# Designing a minibinder against cyanobacterial nuclear transport factor 2

The surface that this binder covered on nuclear transport factor 2 from Cyanophyceae ran from a loop carrying a phenylalanine to a helical patch of proline, leucines and polar side chains near the C-terminus. The 93-residue minibinder met it mainly with helices 2 and 4. However plausible, all structures and binding effects here were computed, not measured.

Target sequence: MTTTTYQTPILPDLTVPVVMGYFRSLNAGDCPQTAQYFAPYGELHPPFQGGIVGVEAIEAYLEAEAQSLTCFPEQATVQTAGDGCQLVQVRGHVKTPHFSVPVAWTFNLNSQSQIERVEIRLLASPEQLLELQQFG

Starting binder: SREIERLLREIKEILRQIKENLGVKINPDEVVDLIRELADVTARKKGERVAVRFLREVIRMLREILGNPGRKVTALQIIMYIIGIFADVVANN

Co-folded model of the target and the binder:
């Protein structure tokens, strides 16, 4: 008997299902599902583009802007407050057809494990951007 | 410098027009902050004249985008073009 197993991406130290779900649905191109992980007025803050607020606007943004990206989370840390809210800091990289760039995500989760805010930052200095261009 | 600040104000206005007229999801203030950081590095590495050249090349590219709405440029593409101009200017000067 040959067992073919769907291989779920494994992120180190991730015990936060909503963050795992976010990356899986985003990388699968499932923009409706990705947006549904957000609280009703949740915020997506991509670098240099300002904040996008609300599930409908986030879905539209992902459909328009994020389909050429693949996110590779590699490390995560989790801080849980007494009320059950969580701060999840993820490091990894994002791959486009032209570049692979190191990135940090900061997720603020409410007590219902919905994303209130995710902030995305490039981890490259201008000097490092010059080197990334050479390899990309 | 006064010329760098004048060019940055011009860039901010063009970015605002791209956002408003072409519907591109871009934050002009945040993109200007990126461009200022790149110009500062360029000035320190290659001198103010080269930093001014970088800013003028960015202006040229942004005006081309604004003047060609049928191209349908995304916010990500604009950011990547800016980084590309920075890399080219530093490497070739």
């Amino acid at each position: 008997m040959t067992t073919t197993t769907y291989q779920t991406p494994i992120l180190p130290d991730l015990t936060v299902p909503v963050v795992m779900g976010y990356f899986r649905s985003l990388n699968a191109g499932d923009c409706p599902q990705t947006a549904q992980y957000f609280a009703p007025y949740g915020e997506l803050h991509p670098p240099f583009q300002g904040g996008i607020v609300g599930v409908e606007a986030i879905e539209a943004y992902l459909e328009a802007e994020a389909q050429s990206l693949t996110c590779f989370p590699e490390q995560a840390t989790v801080q849980t407050a007494g009320d059950g809210c969580q701060l999840v800091q993820v490091r990894g990289h994002v791959k486009t057809p032209h570049f692979s760039v190191p990135v940090a995500w900061t997720f603020n989760l409410n007590s219902q494990s919905q994303i209130e805010r995710v902030e995305i930052r490039l981890l490259a200095s201008p000097e490092q951007l010059l080197e990334l261009q050479q390899f990309g | 410098s006064r010329e760098i600040e004048r060019l940055l104000r011009e860039i901010k206005e063009i970015l605002r027009q791209i956002k408003e007229n072409l519907g591109v999801k871009i934050n002009p203030d945040e993109v200007v902050d990126l461009i200022r950081e790149l110009a500062d590095v360029t000035a320190r590495k290659k001198g103010e004249r080269v930093a001014v050249r970088f800013l003028r090349e960015v202006i040229r590219m942004l005006r081309e985008i604004l003047g060609n709405p049928g191209r349908k440029v995304t916010a990500l593409q604009i950011i990547m073009y800016i980084i590309g101009i920075f890399a080219d200017v530093v490497a070739n000067n």

Each round made substitutions in the reference, the best design so far, and was judged against it. Only improvements were carried forward.

## Helices 2 and 4 against the target

In round 1, E30F was predicted to bind more weakly. Glu30, on binder helix 2, had lain against target Phe48 and hydrogen-bonded to the backbone of Phe48 and Gln49. The variant could not be placed reliably, perhaps because a phenyl ring cannot make those bonds.

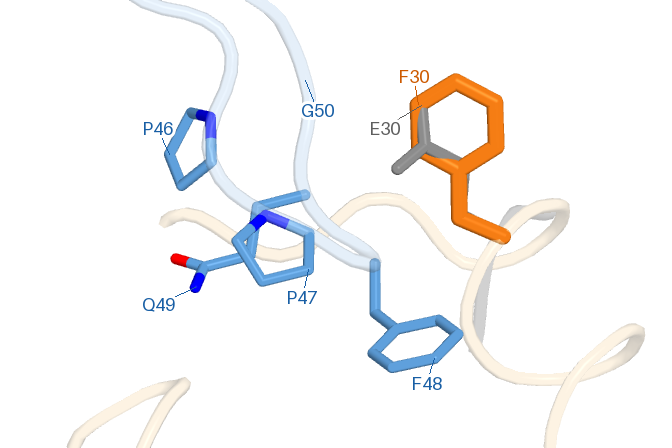
E30F near target Phe48 and Gln49, with the old side chain gray, the new one orange and target residues blue. Each close-up shows one of several predicted models, with close polar atoms joined by dashes; the text goes by what most predictions agree on, which may be fewer bonds.

Round 2 paired V31I/L38V, and predicted binding weakened. On helix 2, Val31 had grazed target Phe48, while Leu38 had rested on target Pro126. No dependable complex emerged, so either of these conservative substitutions could have been responsible.

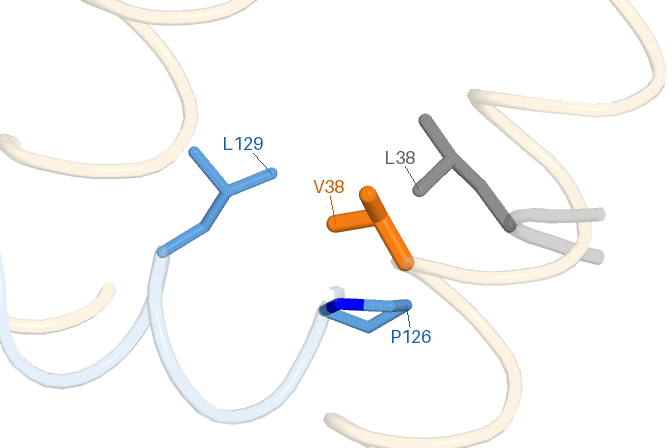
L38V beside target Pro126 and Leu129.

I79Y, in round 3, was also predicted to bind more weakly. Ile79 on helix 4 had fitted against target Phe48 and Gln49. A larger ring with a polar tip may have crowded that loop, though the variant's placement was uncertain.

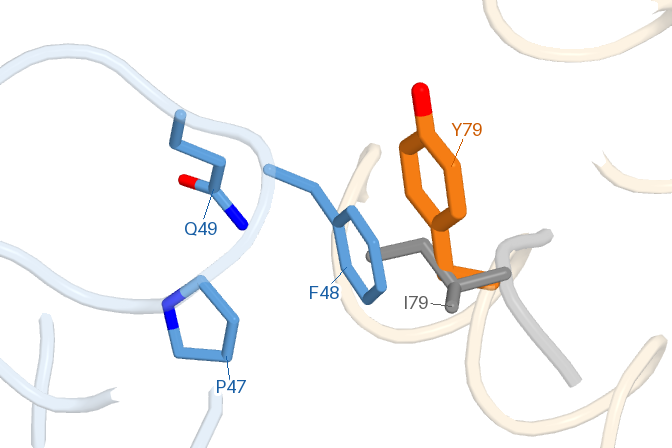
I79Y with target Pro47, Phe48 and Gln49.

Round 4 combined E30Q/E37W/A87L and lowered the predicted affinity. Besides altering Glu30, it enlarged Glu37 on helix 2 and Ala87 on helix 4, which had met target Pro126 and Gln133 respectively. Without a trustworthy structure, the cause remained open.

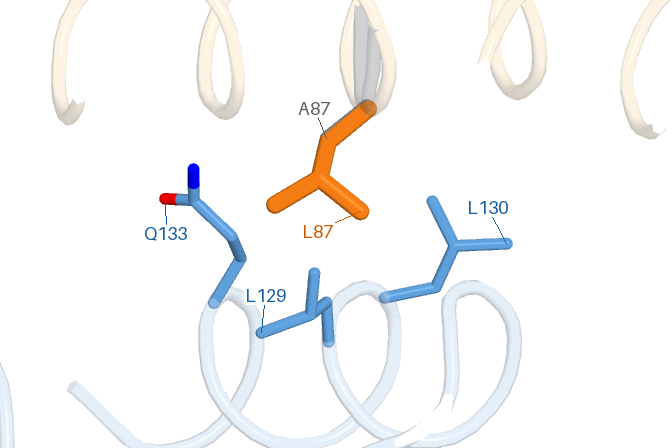
A87L overlaid on the reference's pose, near target Leu129, Leu130 and Gln133.

With V31W in round 5, the design was predicted to bind more weakly. Val31 had only brushed target Phe48, yet tryptophan left no convincing binding arrangement. A light contact need not mean that there is room to fill.

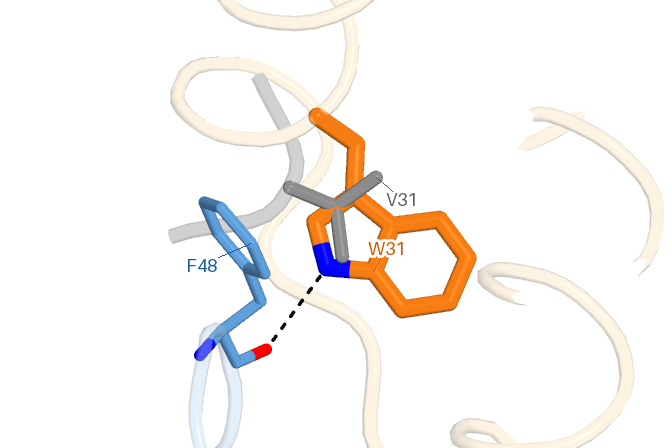
V31W next to target Phe48.

K25M/E30L/V41M gave weaker predicted binding in round 6. Lys25, in a binder loop, had skimmed target Gln49, Tyr61 and Glu65, and Val41 on helix 2 had touched target Pro126. The new contacts were unresolved, but losing Glu30's hydrogen-bonding side chain was one plausible cost.

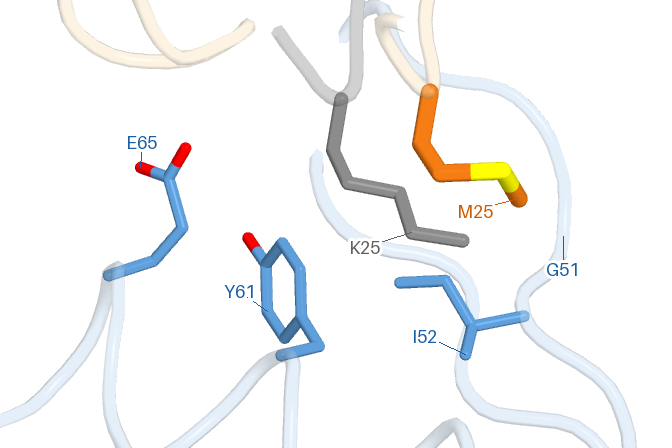
K25M near target Tyr61 and Glu65.

## The binder's loops and neighbouring helices

Round 7, N27T, left predicted binding about the same. In the binder loop, Asn27 had made little contact with target Phe48 and Gln49, whereas Thr27 formed a backbone-to-backbone hydrogen bond with Phe48. Binder Arg44 gained a salt bridge to target Glu127 as Lys45 lost its contact there, and binder Ile83 reached target Phe99. These additions brought no net benefit.

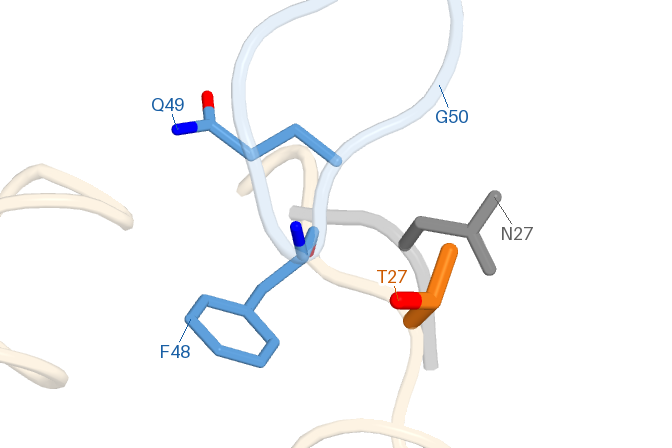
N27T alongside target Phe48, Gln49 and Gly50.

The T74N/I83L variant of round 8 was predicted to bind more weakly. Loop residue Thr74 had leaned on target Glu65, and Ile83 of helix 4 on target Leu129. Both substitutions removed a β-branched shape, but the model was too uncertain to show which mattered.

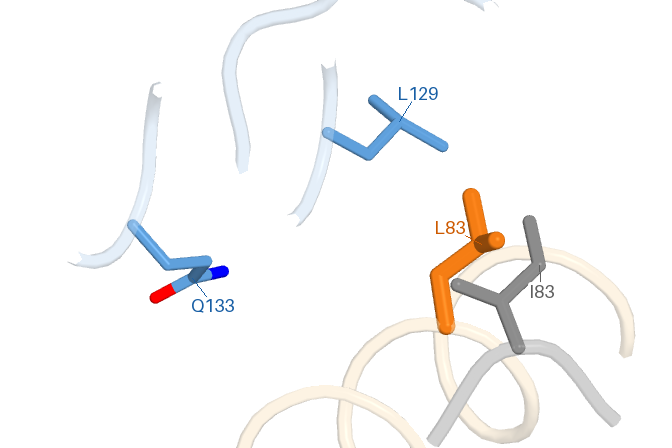
I83L with target Leu129 and Gln133.

K45Q made no appreciable difference to predicted affinity in round 9. Lys45 on helix 2 had lain against target Glu127; glutamine only grazed Glu127 and Leu130, while binder Ile83 again reached target Phe99. The positive charge therefore seemed dispensable.

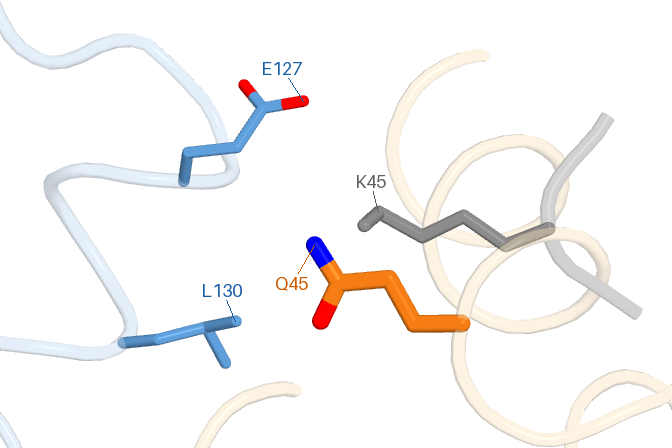
K45Q near target Glu127 and Leu130.

Round 10 introduced V31N/V41K/L76R, and modelled binding was weaker. Three hydrophobic side chains became polar or charged, including Leu76 on helix 4, which had contacted target Leu69 and made a backbone hydrogen bond to target Glu65. The variant found no reliable orientation, and the three effects could not be separated.

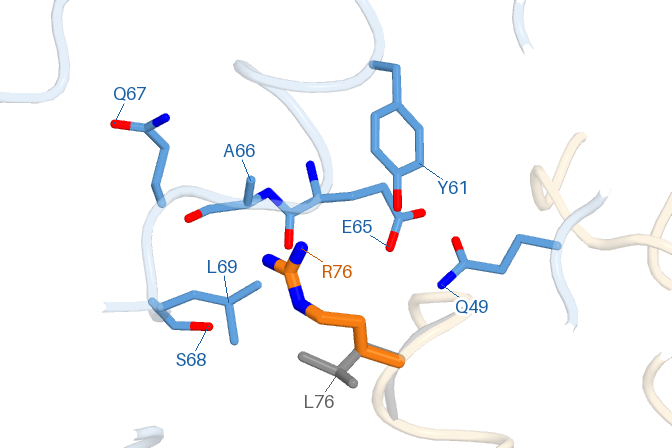
L76R overlaid on the reference's pose, near target Glu65, Ser68 and Leu69.

V31Q alone, in round 11, was predicted to bind more weakly. Its contacts could not be established. Together with V31W, it suggested that this site beside target Phe48 preferred a small, nonpolar side chain, possibly for the binder's own folding.

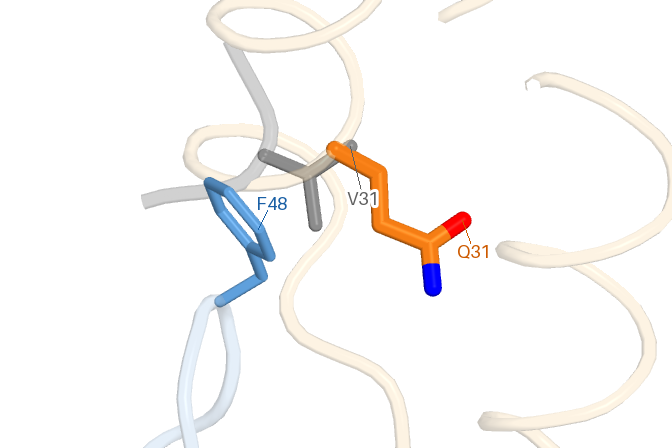
V31Q beside target Phe48.

## Facing the target's C-terminal helix

In round 12, I83S/F86W reduced the predicted affinity. On helix 4, Ile83 had covered target Leu129, and Phe86 had spanned target Pro126 and Leu130. Serine offers less hydrophobic surface and tryptophan needs more space; either might explain why no credible complex formed in the model.

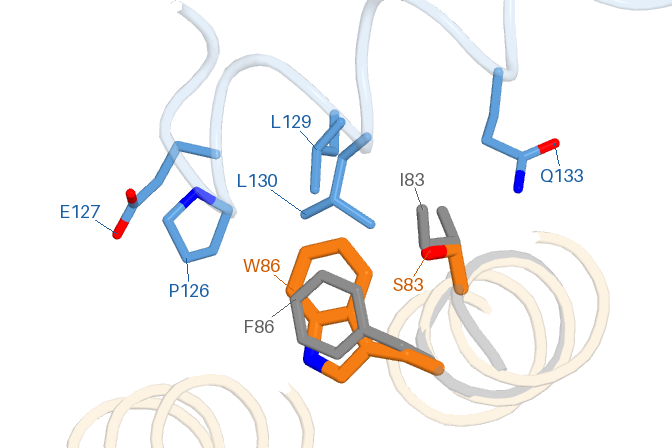
I83S/F86W overlaid on the reference's pose, with target Pro126, Leu129 and Leu130.

Round 13's I26N/I83V was predicted to bind more weakly. Loop residue Ile26 had scarcely reached target Phe48, and valine shortened the side chain facing target Leu129. With the placement in doubt, neither substitution could be singled out.

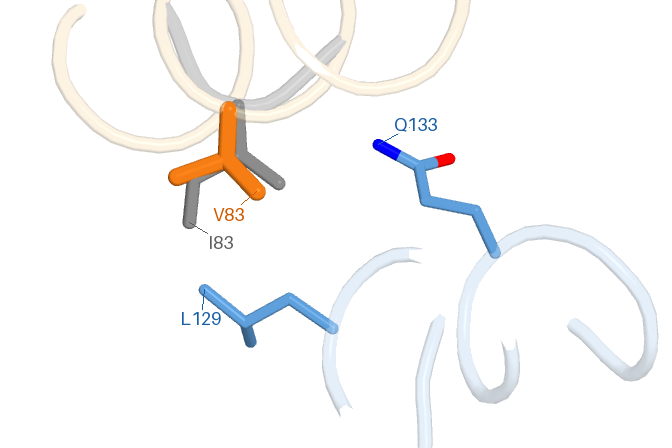
I83V overlaid on the reference's pose, beside target Leu129 and Gln133.

For E30K/I83R in round 14, the prediction was again weaker binding. It reversed the charge beside the target's Phe48 loop and put a charge where Ile83 had met target Leu129. Both seemed chemically unsuitable, although no firm structure supported that inference.

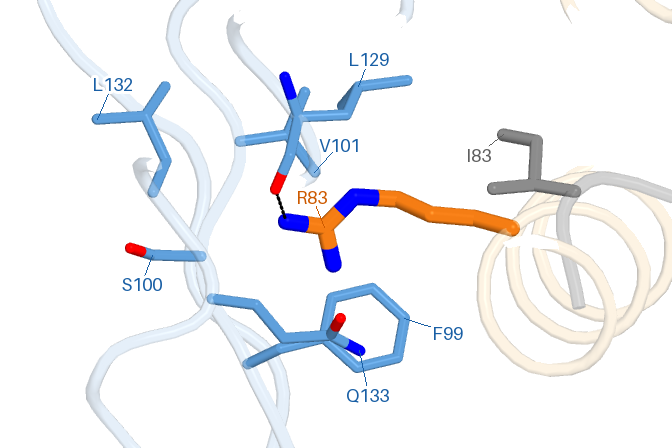
I83R among target Phe99, Leu129, Leu132 and Gln133.

A87S, in round 15, was predicted to bind about as tightly as the reference, still the starting design. Serine touched target Gln133 just as alanine had, suggesting that either small side chain fitted this spot on helix 4.

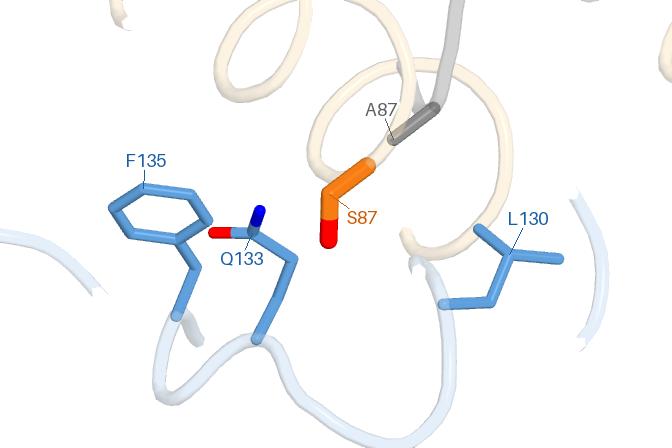
A87S near target Leu130, Gln133 and Phe135.

In round 16, V41W was predicted to bind far more tightly, and it became the reference. Val41 had reached only target Pro126, whereas tryptophan spread across Pro126, Glu127 and Leu130. Its broad ring probably buried more nonpolar surface on the proline and leucine. Binder Ile83 also gained target Phe99 and binder Lys45 lost target Glu127, but those shifts had occurred without benefit in rounds 7 and 9.

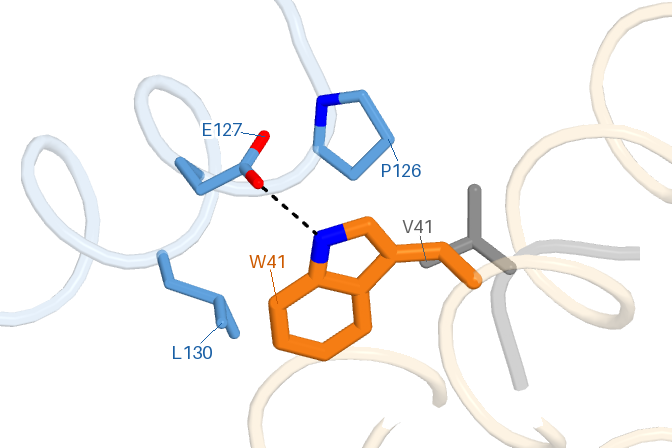
V41W with target Pro126, Glu127 and Leu130.

## The Phe48 loop and the Pro126 patch

Round 17 added I26V/A75V, which tightened predicted binding and was carried forward. Val26, like Ile26, hardly met the target. On helix 4, Val75 contacted both target Phe48 and Gln49, where alanine had reached only Gln49. Binder Asn27 and Val31 also settled against Phe48, and Lys25 gained a backbone-to-backbone hydrogen bond with target Gly50. A closer fit around this loop may have outweighed the lost contacts of binder Leu76 with target Leu69 and binder Ile83 with target Phe99, though neither substitution was tested alone.

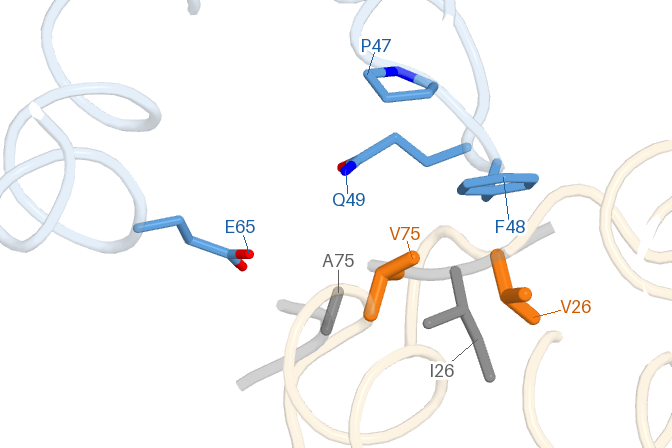
I26V/A75V around target Pro47, Phe48, Gln49 and Glu65.

K25P/W41Y/L76R, in round 18, was predicted to bind more tightly and replaced the reference. Pro25 preserved the backbone bond to target Gly50. Tyr41 covered the same three target residues as Trp41, but lacked a hydrogen bond to Glu127 that the tryptophan had by then acquired. Leu76 had been only skimming target Ser68 and Leu69, whereas Arg76, a long hydrogen-bond donor, bonded to the backbone of target Glu65. The gain belonged to the three together. L76R had also appeared in round 10, a reminder that one combination's result does not settle the value of each member.

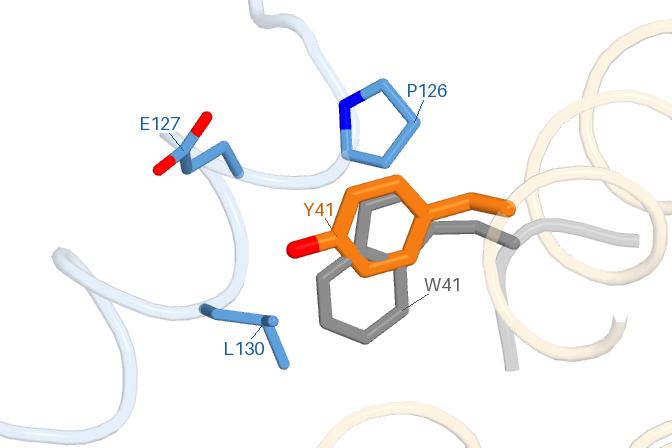
W41Y against target Pro126, Glu127 and Leu130.

P25T left predicted affinity essentially unchanged in round 19 and was not kept. Thr25 retained the backbone bond with target Gly50 and added a hydrogen bond to target Gln49. That extra bond may simply have replaced one with water.

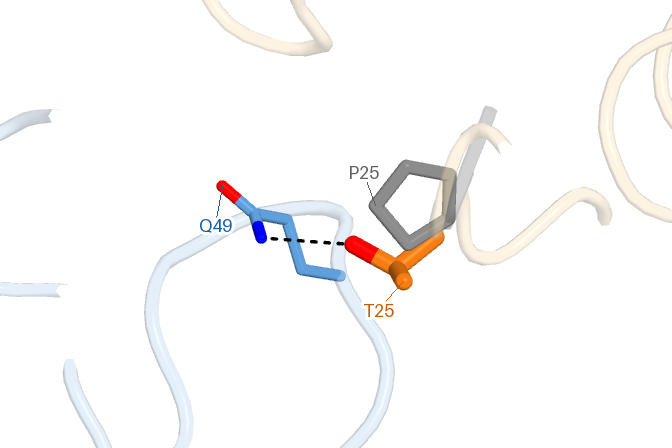
P25T beside target Gln49.

## What this surface asked of a binder

The best design came from round 18. It carried K25P/I26V/V41Y/A75V/L76R and was predicted to bind far more tightly than the start.

Final binder: SREIERLLREIKEILRQIKENLGVPVNPDEVVDLIRELADYTARKKGERVAVRFLREVIRMLREILGNPGRKVTVRQIIMYIIGIFADVVANN

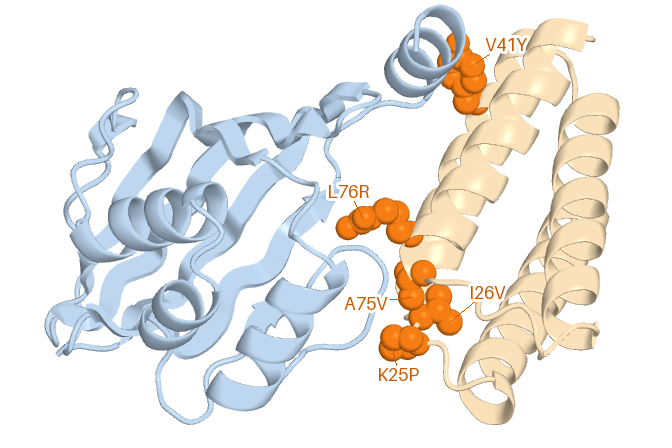
The final complex, with the target pale blue, the binder pale orange and side chains differing from the start as orange spheres.

At the target's C-terminal helix, the predictions favored a large aromatic at binder position 41, lying across target Pro126, Glu127 and Leu130. Tryptophan there gave the only gain traced to a single substitution, and tyrosine covered the same patch. Binder Glu37, Leu38, Ile83, Phe86 and Val90 completed this mostly hydrophobic face, with a small residue at 87 and Met80 against target Phe99.

Around target Phe48, they favored aliphatic side chains at binder Val31, Leu34, Val75 and Ile79. Hydrogen bonds to the target's backbone came from the binder's main chain at 25 and 27, from Glu30 and, at target Glu65, from Arg76.

The predictions argued against phenylalanine at binder position 30, tyrosine at 79, and bulky or polar residues at 31. Every replacement of Ile83 also accompanied weaker predicted binding, though always alongside another substitution. Additional hydrogen bonds alone did not improve the modelled affinity, which responded most clearly to broader coverage of the target's nonpolar surface.